Designing a minibinder against a putative transposase

The target is a putative transposase from Pseudomonadota, and the sequence used here may be just one domain of it. The binding site combines a helical surface, a loop running into one of those helices, and a short exposed strand. The binder is a 92-residue miniprotein that meets the site with two helices and the edge of a sheet. Nothing here is measured experimentally: all structures and binding effects are computational predictions.

Target sequence: MKLTTVGADIAKNVIQLHFSDAETGEIVNKPVKRAGFLEHFSNRSPSLIGMEACGGSQHWARKLIAMGHQVKSMPGKFVKAFVMGNKNDAADARAIWMAAQQPGRSVAVRTEIQQAVLGLHRMREQLVKFRTMQTSSLRGLLTEYGEVMGKGRAALDKAVPSVLARLVDRLPKILIDTLRDQWNGLTDLDKPIAEIKRRLRAWLREDKSCRAIAAVPGVGPLTATAAVATMSDVKTFRSGREFAAWIGLVPRQTGTGGKVQLLGIKLRPILSQSEHTKNRRKREAFI

Starting binder sequence: DDDDEEEKLYLIAFAVLAEVMAYLAENGIDLSDFGADDDTPKEIKVNDNITFVYTGSEVYIVYKDEKQNIELEASAKTFKKLFKRFFFFFFN

Structure prediction before any mutation:
């Protein structure tokens, strides 16, 4: 049975709904208060509720799914193609309603735990980016005084004590103190960055899918936790084919010796030492 | 038994690809920075198990552990598409 489709334009205080009444065919386009949004759906038959993927949409999507509805969360670009006439709340809700009925991309609805793990990754990434910017900024500033050093944190840490000692009699004390404070501030950033990784590692030990991915030698907890948290509502991936299908990889038959292709990537196990040596020599000759 | 071995290889390939993609992003390495004008191989040791090799036209990822010795091979064009797709999945 085809579900009734509802377009929901989620805003701060008001959510605009657009749907066609299944019995009368009458178009309903009406606002509901944010506080009454879930109540609107609580005594209705299961619906397909379309929404734009935006800040806060994951919360509503989870609530509506828990009530027995289906949710299709869609990229803003996809929805934008269906906007007709002047842009307003009624037109936006109608566009979402139209887009939800089309085949096309949907954004996975994440569990609260998945959302939290991705949030930790985003916070860690922001701190790492900020630390890199501060490292580069301090390094760049010191070149203005003729002090040149290698790139990166290790080179900076090696150079700064002697650089500041050479500059102490050339520059005002307030600048030297500020440079030292900025340099010491990098260590203050190291701590929360490392702590987030430690907490992600602790979560990994308790999650079966993360353990399976991290069991691959050379694959770390950041990769494993990010991969599991990004995947849709499949709670345990027990199949590499499920991973491949989820990211859109399609195995291809090739005319070559039983190789398996993943998105145009050939996977080739090296089964023996003599085969390994032979393949290595071919690759070296290729150079 | 064969299905189990094949599924393990798919899992390894996925995990290794994800680790390489994460490494390249964390270190600010863009494939446009590699040898557009020549096919001289460039090699990056990601860790003890994973080596990334890039020419202007081809990408190889060598994965080795106690049980497995695997090579993933793709054109640079295909790898760039996959790189963009992985970042959309994992960091957005």
């Amino acid at each position: 049975m085809k579900l009734t489709t509802v377009g929901a334009d989620i805003a701060k205080n008001v959510i605009q709904l657009h749907f066609s009444d299944a019995e009368t065919g009458e178009i309903v386009n009406k606002p509901v208060k944010r506080a009454g949004f879930l109540e609107h759906f609580s005594n209705r038959s299961p619906s397909l509720i379309g929404m734009e993927a935006c800040g806060g949409s994951q919360h509503w999507a989870r609530k509506l799914i828990a009530m027995g509805h289906q949710v299709k969360s869609m990229p803003g670009k996809f929805v934008k193609a269906f906007v007709m006439g002047n842009k307003n709340d009624a037109a936006d809700a109608r566009a979402i309603w139209m887009a939800a009925q089309q085949p096309g991309r949907s954004v996975a609805v994440r569990t609260e735990i998945q959302q939290a793990v991705l949030g930790l990754h985003r916070m860690r990434e922001q701190l790492v980016k900020f630390r890199t910017m501060q490292t580069s900024s301090l390094r760049g500033l010191l070149t203005e005084y003729g002090e040149v050093m290698g790139k990166g944190r290790a080179a900076l840490d090696k150079a700064v004590p002697s650089v500041l000692a050479r500059l102490v009699d050339r520059l005002p004390k307030i600048l030297i103190d500020t440079l030292r404070d900025q340099w010491n501030g990098l260590t203050d950033l190291d701590k929360p960055i490392a702590e987030i990784k430690r907490r992600l590692r602790a979560w990994l030990r308790e999650d079966k899918s993360c353990r399976a991915i991290a069991a691959v030698p050379g694959v770390g907890p950041l990769t494993a936790t990010a991969a599991v948290a990004t995947m849709s509502d499949v709670k345990t991936f027990r199949s590499g084919r499920e991973f491949a299908a989820w990211i859109g990889l399609v195995p291809r038959q090739t005319g070559t010796g039983g190789k398996v292709q993943l998105l145009g990537i050939k996977l080739r196990p090296i089964l023996s030492q003599s085969e390994h040596t032979k393949n290595r020599r071919k690759r070296e000759a290729f150079i | 038994d064969d299905d189990d071995e094949e599924e393990k290889l798919y899992l390894i390939a996925f995990a290794v690809l994800a680790e390489v993609m994460a490494y390249l992003a964390e270190n600010g390495i863009d494939l446009s920075d590699f040898g557009a004008d020549d096919d001289t191989p460039k090699e990056i040791k990601v860790n003890d198990n994973i080596t990334f090799v890039y020419t202007g036209s081809e990408v190889y990822i060598v994965y080795k552990d106690e049980k497995q010795n695997i090579e993933l091979e793709a054109s640079a064009k295909t790898f760039k598409k996959l790189f963009k797709r992985f970042f959309f999945f994992f960091f957005n």

Each mutant is made from, and compared with, the best design so far, called the baseline. Residues numbered below 100 in this text belong to the binder, and those above 100 to the target.

Mutant 1. Q: Glu73, in the binder's fourth strand, makes a backbone hydrogen bond with target Lys266 and rests against that residue. Does isoleucine in place of Glu73 tend to improve or spoil predicted binding? A: It tends to improve it, and this mutant becomes the baseline. Ile73 keeps the backbone bond but leans on target Arg268, and the pose shifts. Isoleucine branches close to the backbone and favors strands, so it may steady the pairing while covering the nonpolar stem of the arginine.

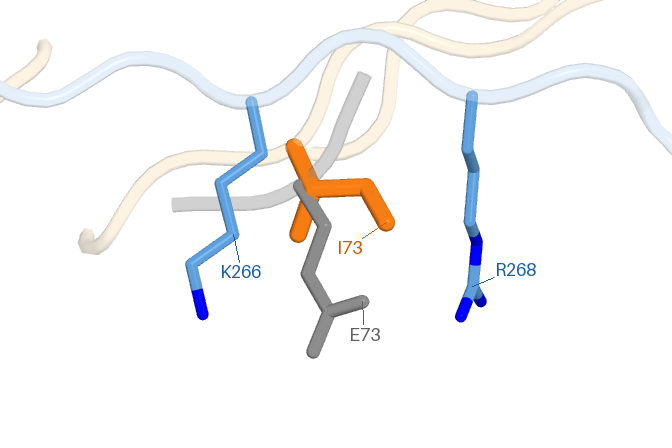
Isoleucine in place of Glu73 beside target Lys266 and Arg268, with the old side chain gray, the new one orange and target residues blue. Dashes in these pictures mark polar contacts in a single prediction; the discussion ignores those that don't recur across predictions.

Mutant 2. Q: Glu19, in the first helix, lies against target Gly218, Val219 and Thr223, and hydrogen-bonds to Thr223 and the Gly220 backbone. How does valine in place of Glu19 affect the computed favorability of binding? A: It goes down sharply, so the baseline stands. The mutant cannot be placed on the target with confidence. Glutamate probably anchors the binder where the target's loop turns into a helix, and valine has no side-chain oxygen to accept those hydrogen bonds.

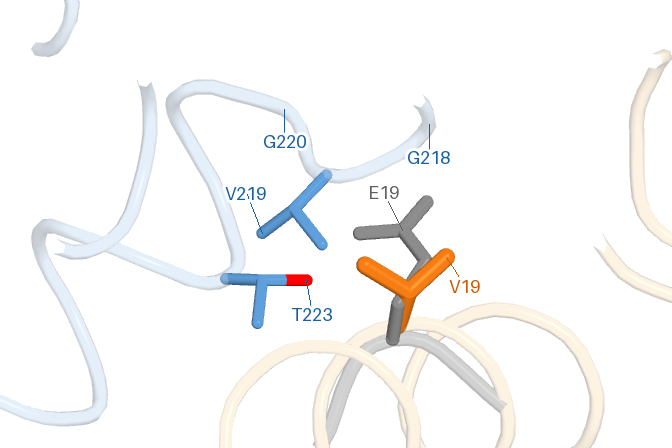
Valine in place of Glu19, laid onto the baseline's pose, with target Gly218, Val219, Gly220 and Thr223.

Mutant 3. Q: Ile12, in the first helix, touches target Val216, while Val62, in the third strand, touches target Ile270. Do methionine in place of Ile12 and tryptophan in place of Val62 weaken or strengthen the modelled association? A: They weaken it, and neither is kept. Met12 only grazes target Val216 and Leu267, and Trp62 finds no lasting contact. The compact originals may fit better than longer or bulkier side chains, though either change could be responsible.

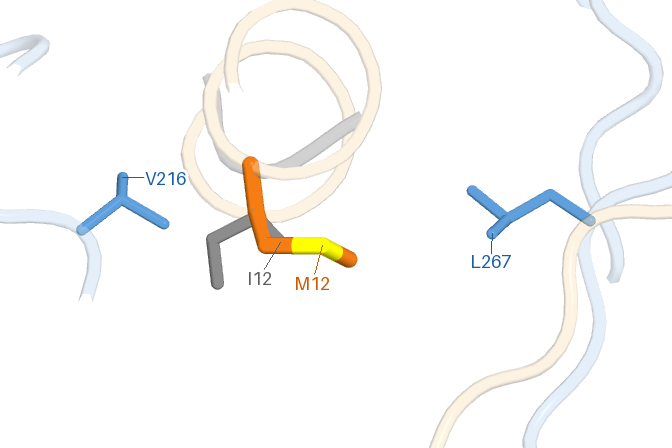
Methionine in place of Ile12, with target Val216 and Leu267.

Mutant 4. Q: Asn69, in the fourth strand, sits against target Ile270 and pairs with it backbone to backbone. Is serine in place of Asn69 expected to improve or spoil binding? A: It seems to do neither, so the baseline is unchanged. Ser69 keeps both the pairing and the packing. A backbone bond needs no particular side chain, which may explain the tolerance.

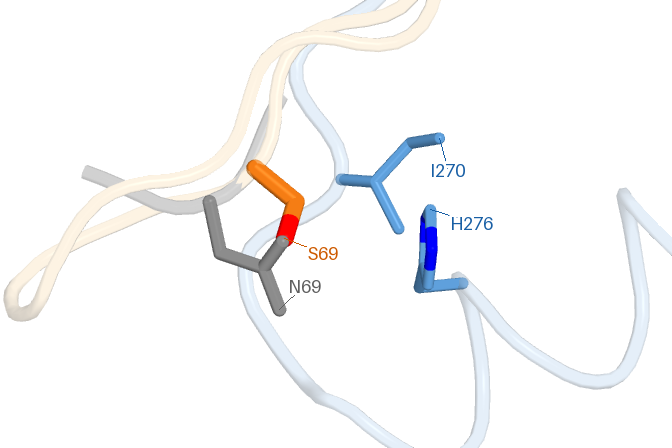
Serine in place of Asn69, with target Ile270 and His276.

Mutant 5. Q: Glu19 hydrogen-bonds to target Gly220 and Thr223, whereas Lys81, in the second helix, has no regular contact with the target. What happens to the predicted favorability of binding with aspartate in place of Glu19 and arginine in place of Lys81? A: It falls steeply, and both changes are dropped. No reliable pose emerges. Aspartate retains the charge but is one carbon shorter, so it may not reach the same partners. That would agree with the valine result, although a role for Arg81 cannot be excluded.

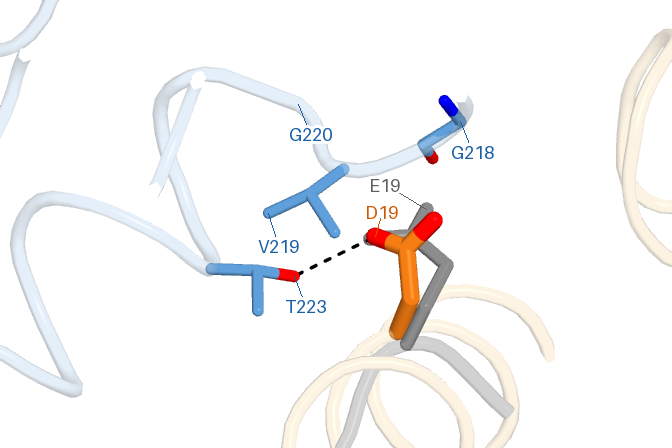
Aspartate in place of Glu19, with target Gly218, Val219, Gly220 and Thr223.

Mutant 6. Q: Leu9, in the first helix, only brushes target Leu267. Does valine in place of Leu9 weaken or strengthen the computed association? A: It does neither, and leucine stays. The pose shifts, but Val9 makes a similarly faint contact. With so little packing at stake, a smaller hydrophobic side chain apparently costs little.

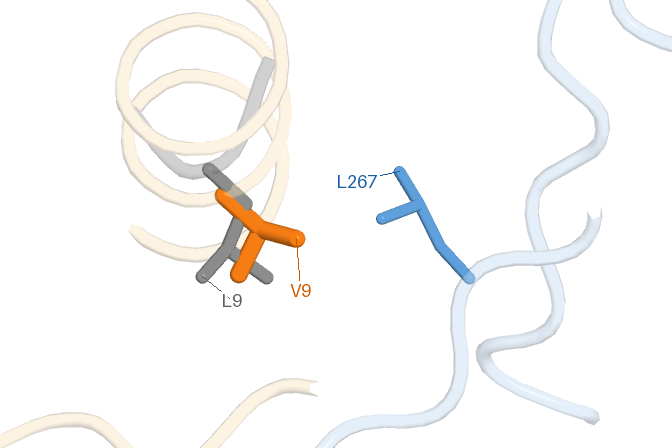
Valine in place of Leu9, with target Leu267.

Mutant 7. Q: Asn49, in a binder loop, lies on target Pro217 and Gly218 and hydrogen-bonds to the Gly218 backbone. Ile70, in the fourth strand, contacts target Leu267. Do tyrosine in place of Asn49 and phenylalanine in place of Ile70 tend to improve or spoil predicted binding? A: They tend to improve it, and both enter the baseline. Tyr49 loses the hydrogen bond but still covers the proline and glycine, while Phe70 stays on Leu267. As the pose shifts, binder Tyr63 gains a hydrogen bond to the Pro217 backbone, and binder Glu6 loses its salt bridge with target Arg241. Broad aromatic rings may cover these nonpolar patches better, but the credit cannot be divided between them.

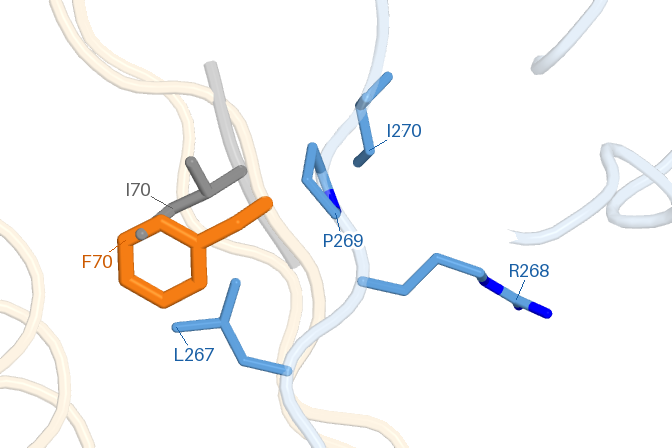
Phenylalanine in place of Ile70, with target Leu267, Arg268, Pro269 and Ile270.

Mutant 8. Q: Ala22, in the first helix, hardly reaches target Thr223. How is the modelled favorability of binding affected by phenylalanine in place of Ala22? A: It goes up, giving a new baseline. Phe22 nestles against target His121, Leu222, Thr223 and Ala226. The pose adjusts, bringing binder Tyr10 and Ala13 onto target Leu267 while a few other contacts lapse. The ring probably fills space between target helices that alanine leaves empty.

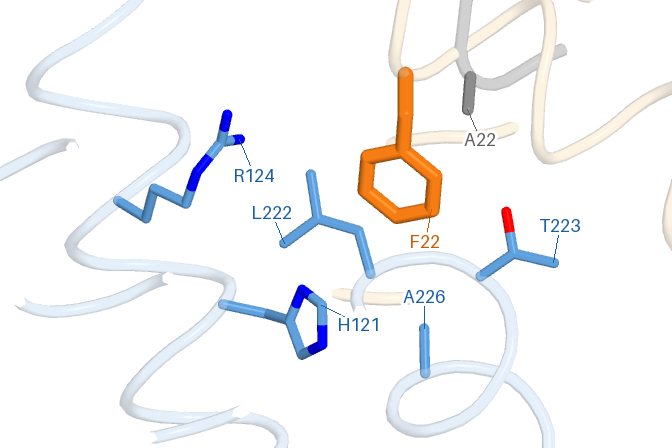
Phenylalanine in place of Ala22, with target His121, Arg124, Leu222, Thr223 and Ala226.

Mutant 9. Q: Lys67, in a binder loop, makes no consistent target contact, and Asn69 pairs with target Ile270. Do aspartate in place of Lys67 and serine in place of Asn69 weaken or strengthen the predicted association? A: They do neither, and the baseline holds. Asp67 also stays clear of the target, and Ser69 again preserves the pairing. The charge reversal seems too remote to matter.

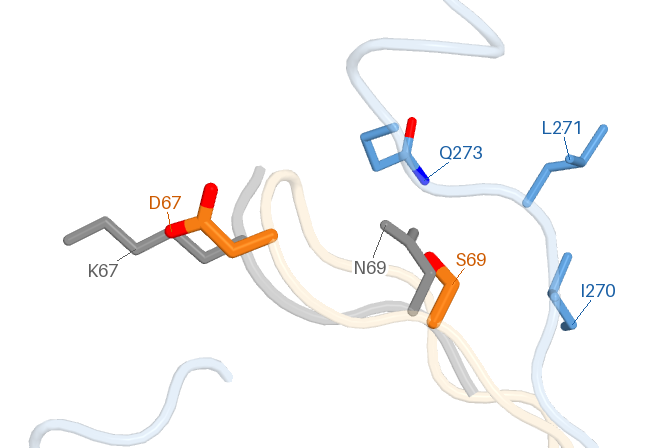
Serine in place of Asn69 and aspartate in place of Lys67, with target Ile270, Leu271 and Gln273.

Mutant 10. Q: Thr40 lies in a binder loop with no stable target contact. Would glutamate in place of Thr40 be expected to improve or spoil binding? A: Seemingly neither, so it is not adopted. Glu40 likewise finds no partner, and a charge away from the interface presumably has little to offer.

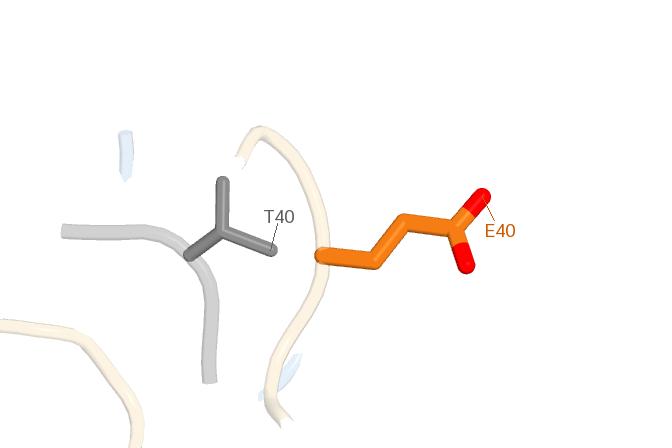
Glutamate in place of Thr40, with no target residue near enough to be drawn.

Mutant 11. Q: Asp2, at the start of the first helix, does not engage the target, while Phe89, in the second helix, rests on target Trp246. How does the computed favorability of binding respond to leucine in place of Asp2 and leucine in place of Phe89? A: It is essentially unaffected, and neither change is retained. Leu2 stays out of the interface, and Leu89 just skims Trp246. The aromatic contact may therefore contribute little.

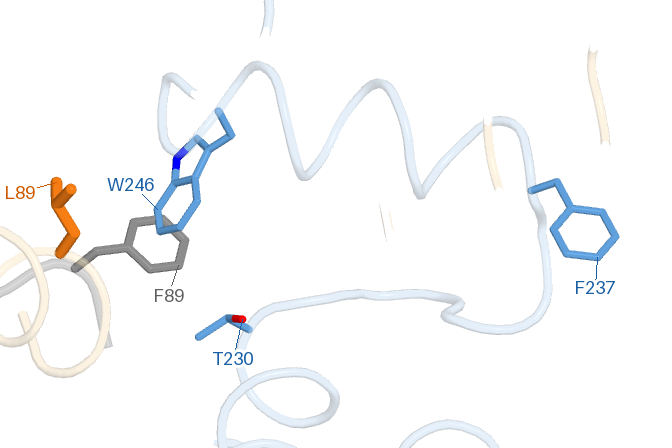
Leucine in place of Phe89, with target Thr230, Phe237 and Trp246.

Mutant 12. Q: Ala74, in the fourth strand, touches target Ile265. Does methionine in place of Ala74 weaken or strengthen the modelled association? A: It does neither, so alanine remains. Met74 meets the same isoleucine, while binder Tyr10 and Ala13 lose touch with target Leu267. The extra length finds no new partner, which may be why it brings no gain.

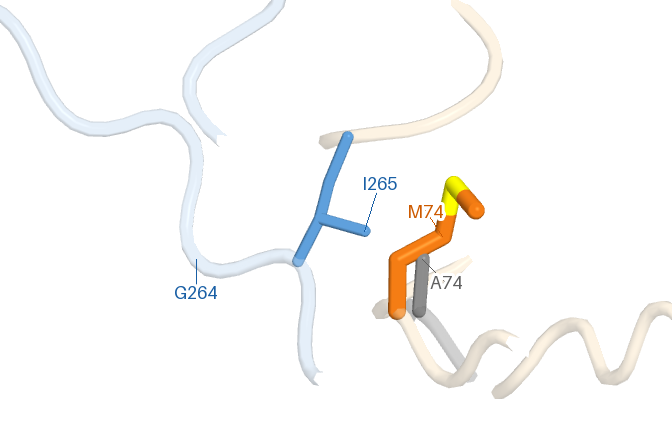
Methionine in place of Ala74, with target Gly264 and Ile265.

Mutant 13. Q: Glu71, in the fourth strand, forms a backbone hydrogen bond and a salt bridge with target Arg268, and also touches target Ile270. Does aspartate in place of Glu71 tend to improve or spoil predicted binding? A: It appears to do neither, and glutamate is kept. Asp71 preserves the backbone bond and salt bridge, packing against Arg268 instead of Ile270. The long, flexible arginine can probably adapt to a shorter acid.

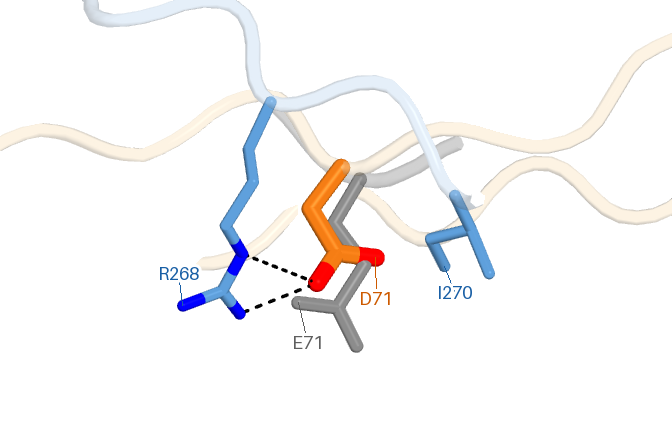
Aspartate in place of Glu71, with target Arg268 and Ile270.

Mutant 14. Q: Asp2 has no settled target contact, and Phe91, in the second helix, lies against target His121 and Arg122. What do serine in place of Asp2 and isoleucine in place of Phe91 do to the predicted favorability of binding? A: It stays about the same, as does the baseline. Ser2 remains uninvolved, and Ile91 keeps only the Arg122 contact. Neighboring binder Phe90 picks up target Leu118, which may offset the loss.

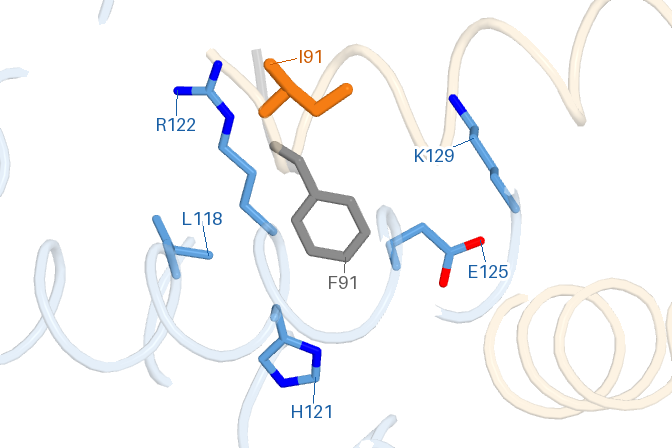
Isoleucine in place of Phe91, with target Leu118, His121, Arg122, Glu125 and Lys129.

The best design overall is mutant 8, which carries Phe22, Tyr49, Phe70 and Ile73. It is predicted to bind far better than the starting design, with a confidently modelled interface.

Final binder sequence: DDDDEEEKLYLIAFAVLAEVMFYLAENGIDLSDFGADDDTPKEIKVNDYITFVYTGSEVYIVYKDEKQNFELIASAKTFKKLFKRFFFFFFN

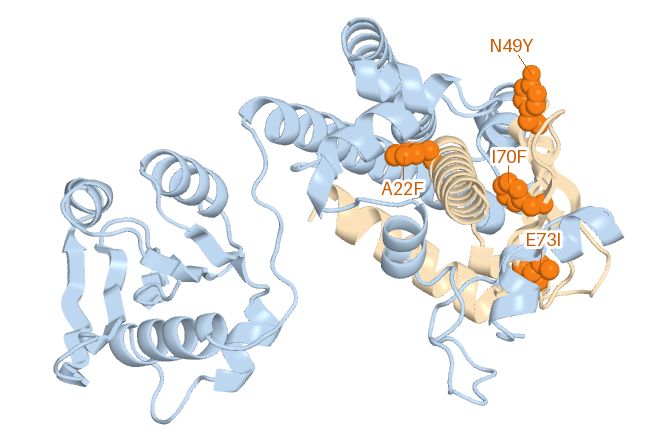
The whole final complex, with the target pale blue, the binder pale orange and the side chains that differ from the start as orange spheres.

The predictions favor a first helix with glutamate at binder position 19, hydrogen-bonded to target Gly220 and Thr223, and a large hydrophobic ring at 22, against target His121, Leu222 and Ala226. In the final model, binder Tyr10, Leu11 and Phe14 add packing around target Phe243, Ala244 and Ile247, while binder Glu6 and Glu26 form salt bridges with target Arg241 and Arg124, respectively. These supporting positions are untested.

The predictions also favor a binder strand paired with target Lys266 to Ile270, with isoleucine at 73. Either acid serves at 71, opposite Arg268, and asparagine or serine at 69. Aromatic side chains at 49 and 70, covering target Pro217 and Leu267, are favored as a pair. The changes tried at binder positions 2, 9, 40, 67, 74, 89 and 91 make little computed difference. The main thing to avoid is losing Glu19, since both mutants lacking it fare far worse in the models, followed by combining bulkier side chains at 12 and 62.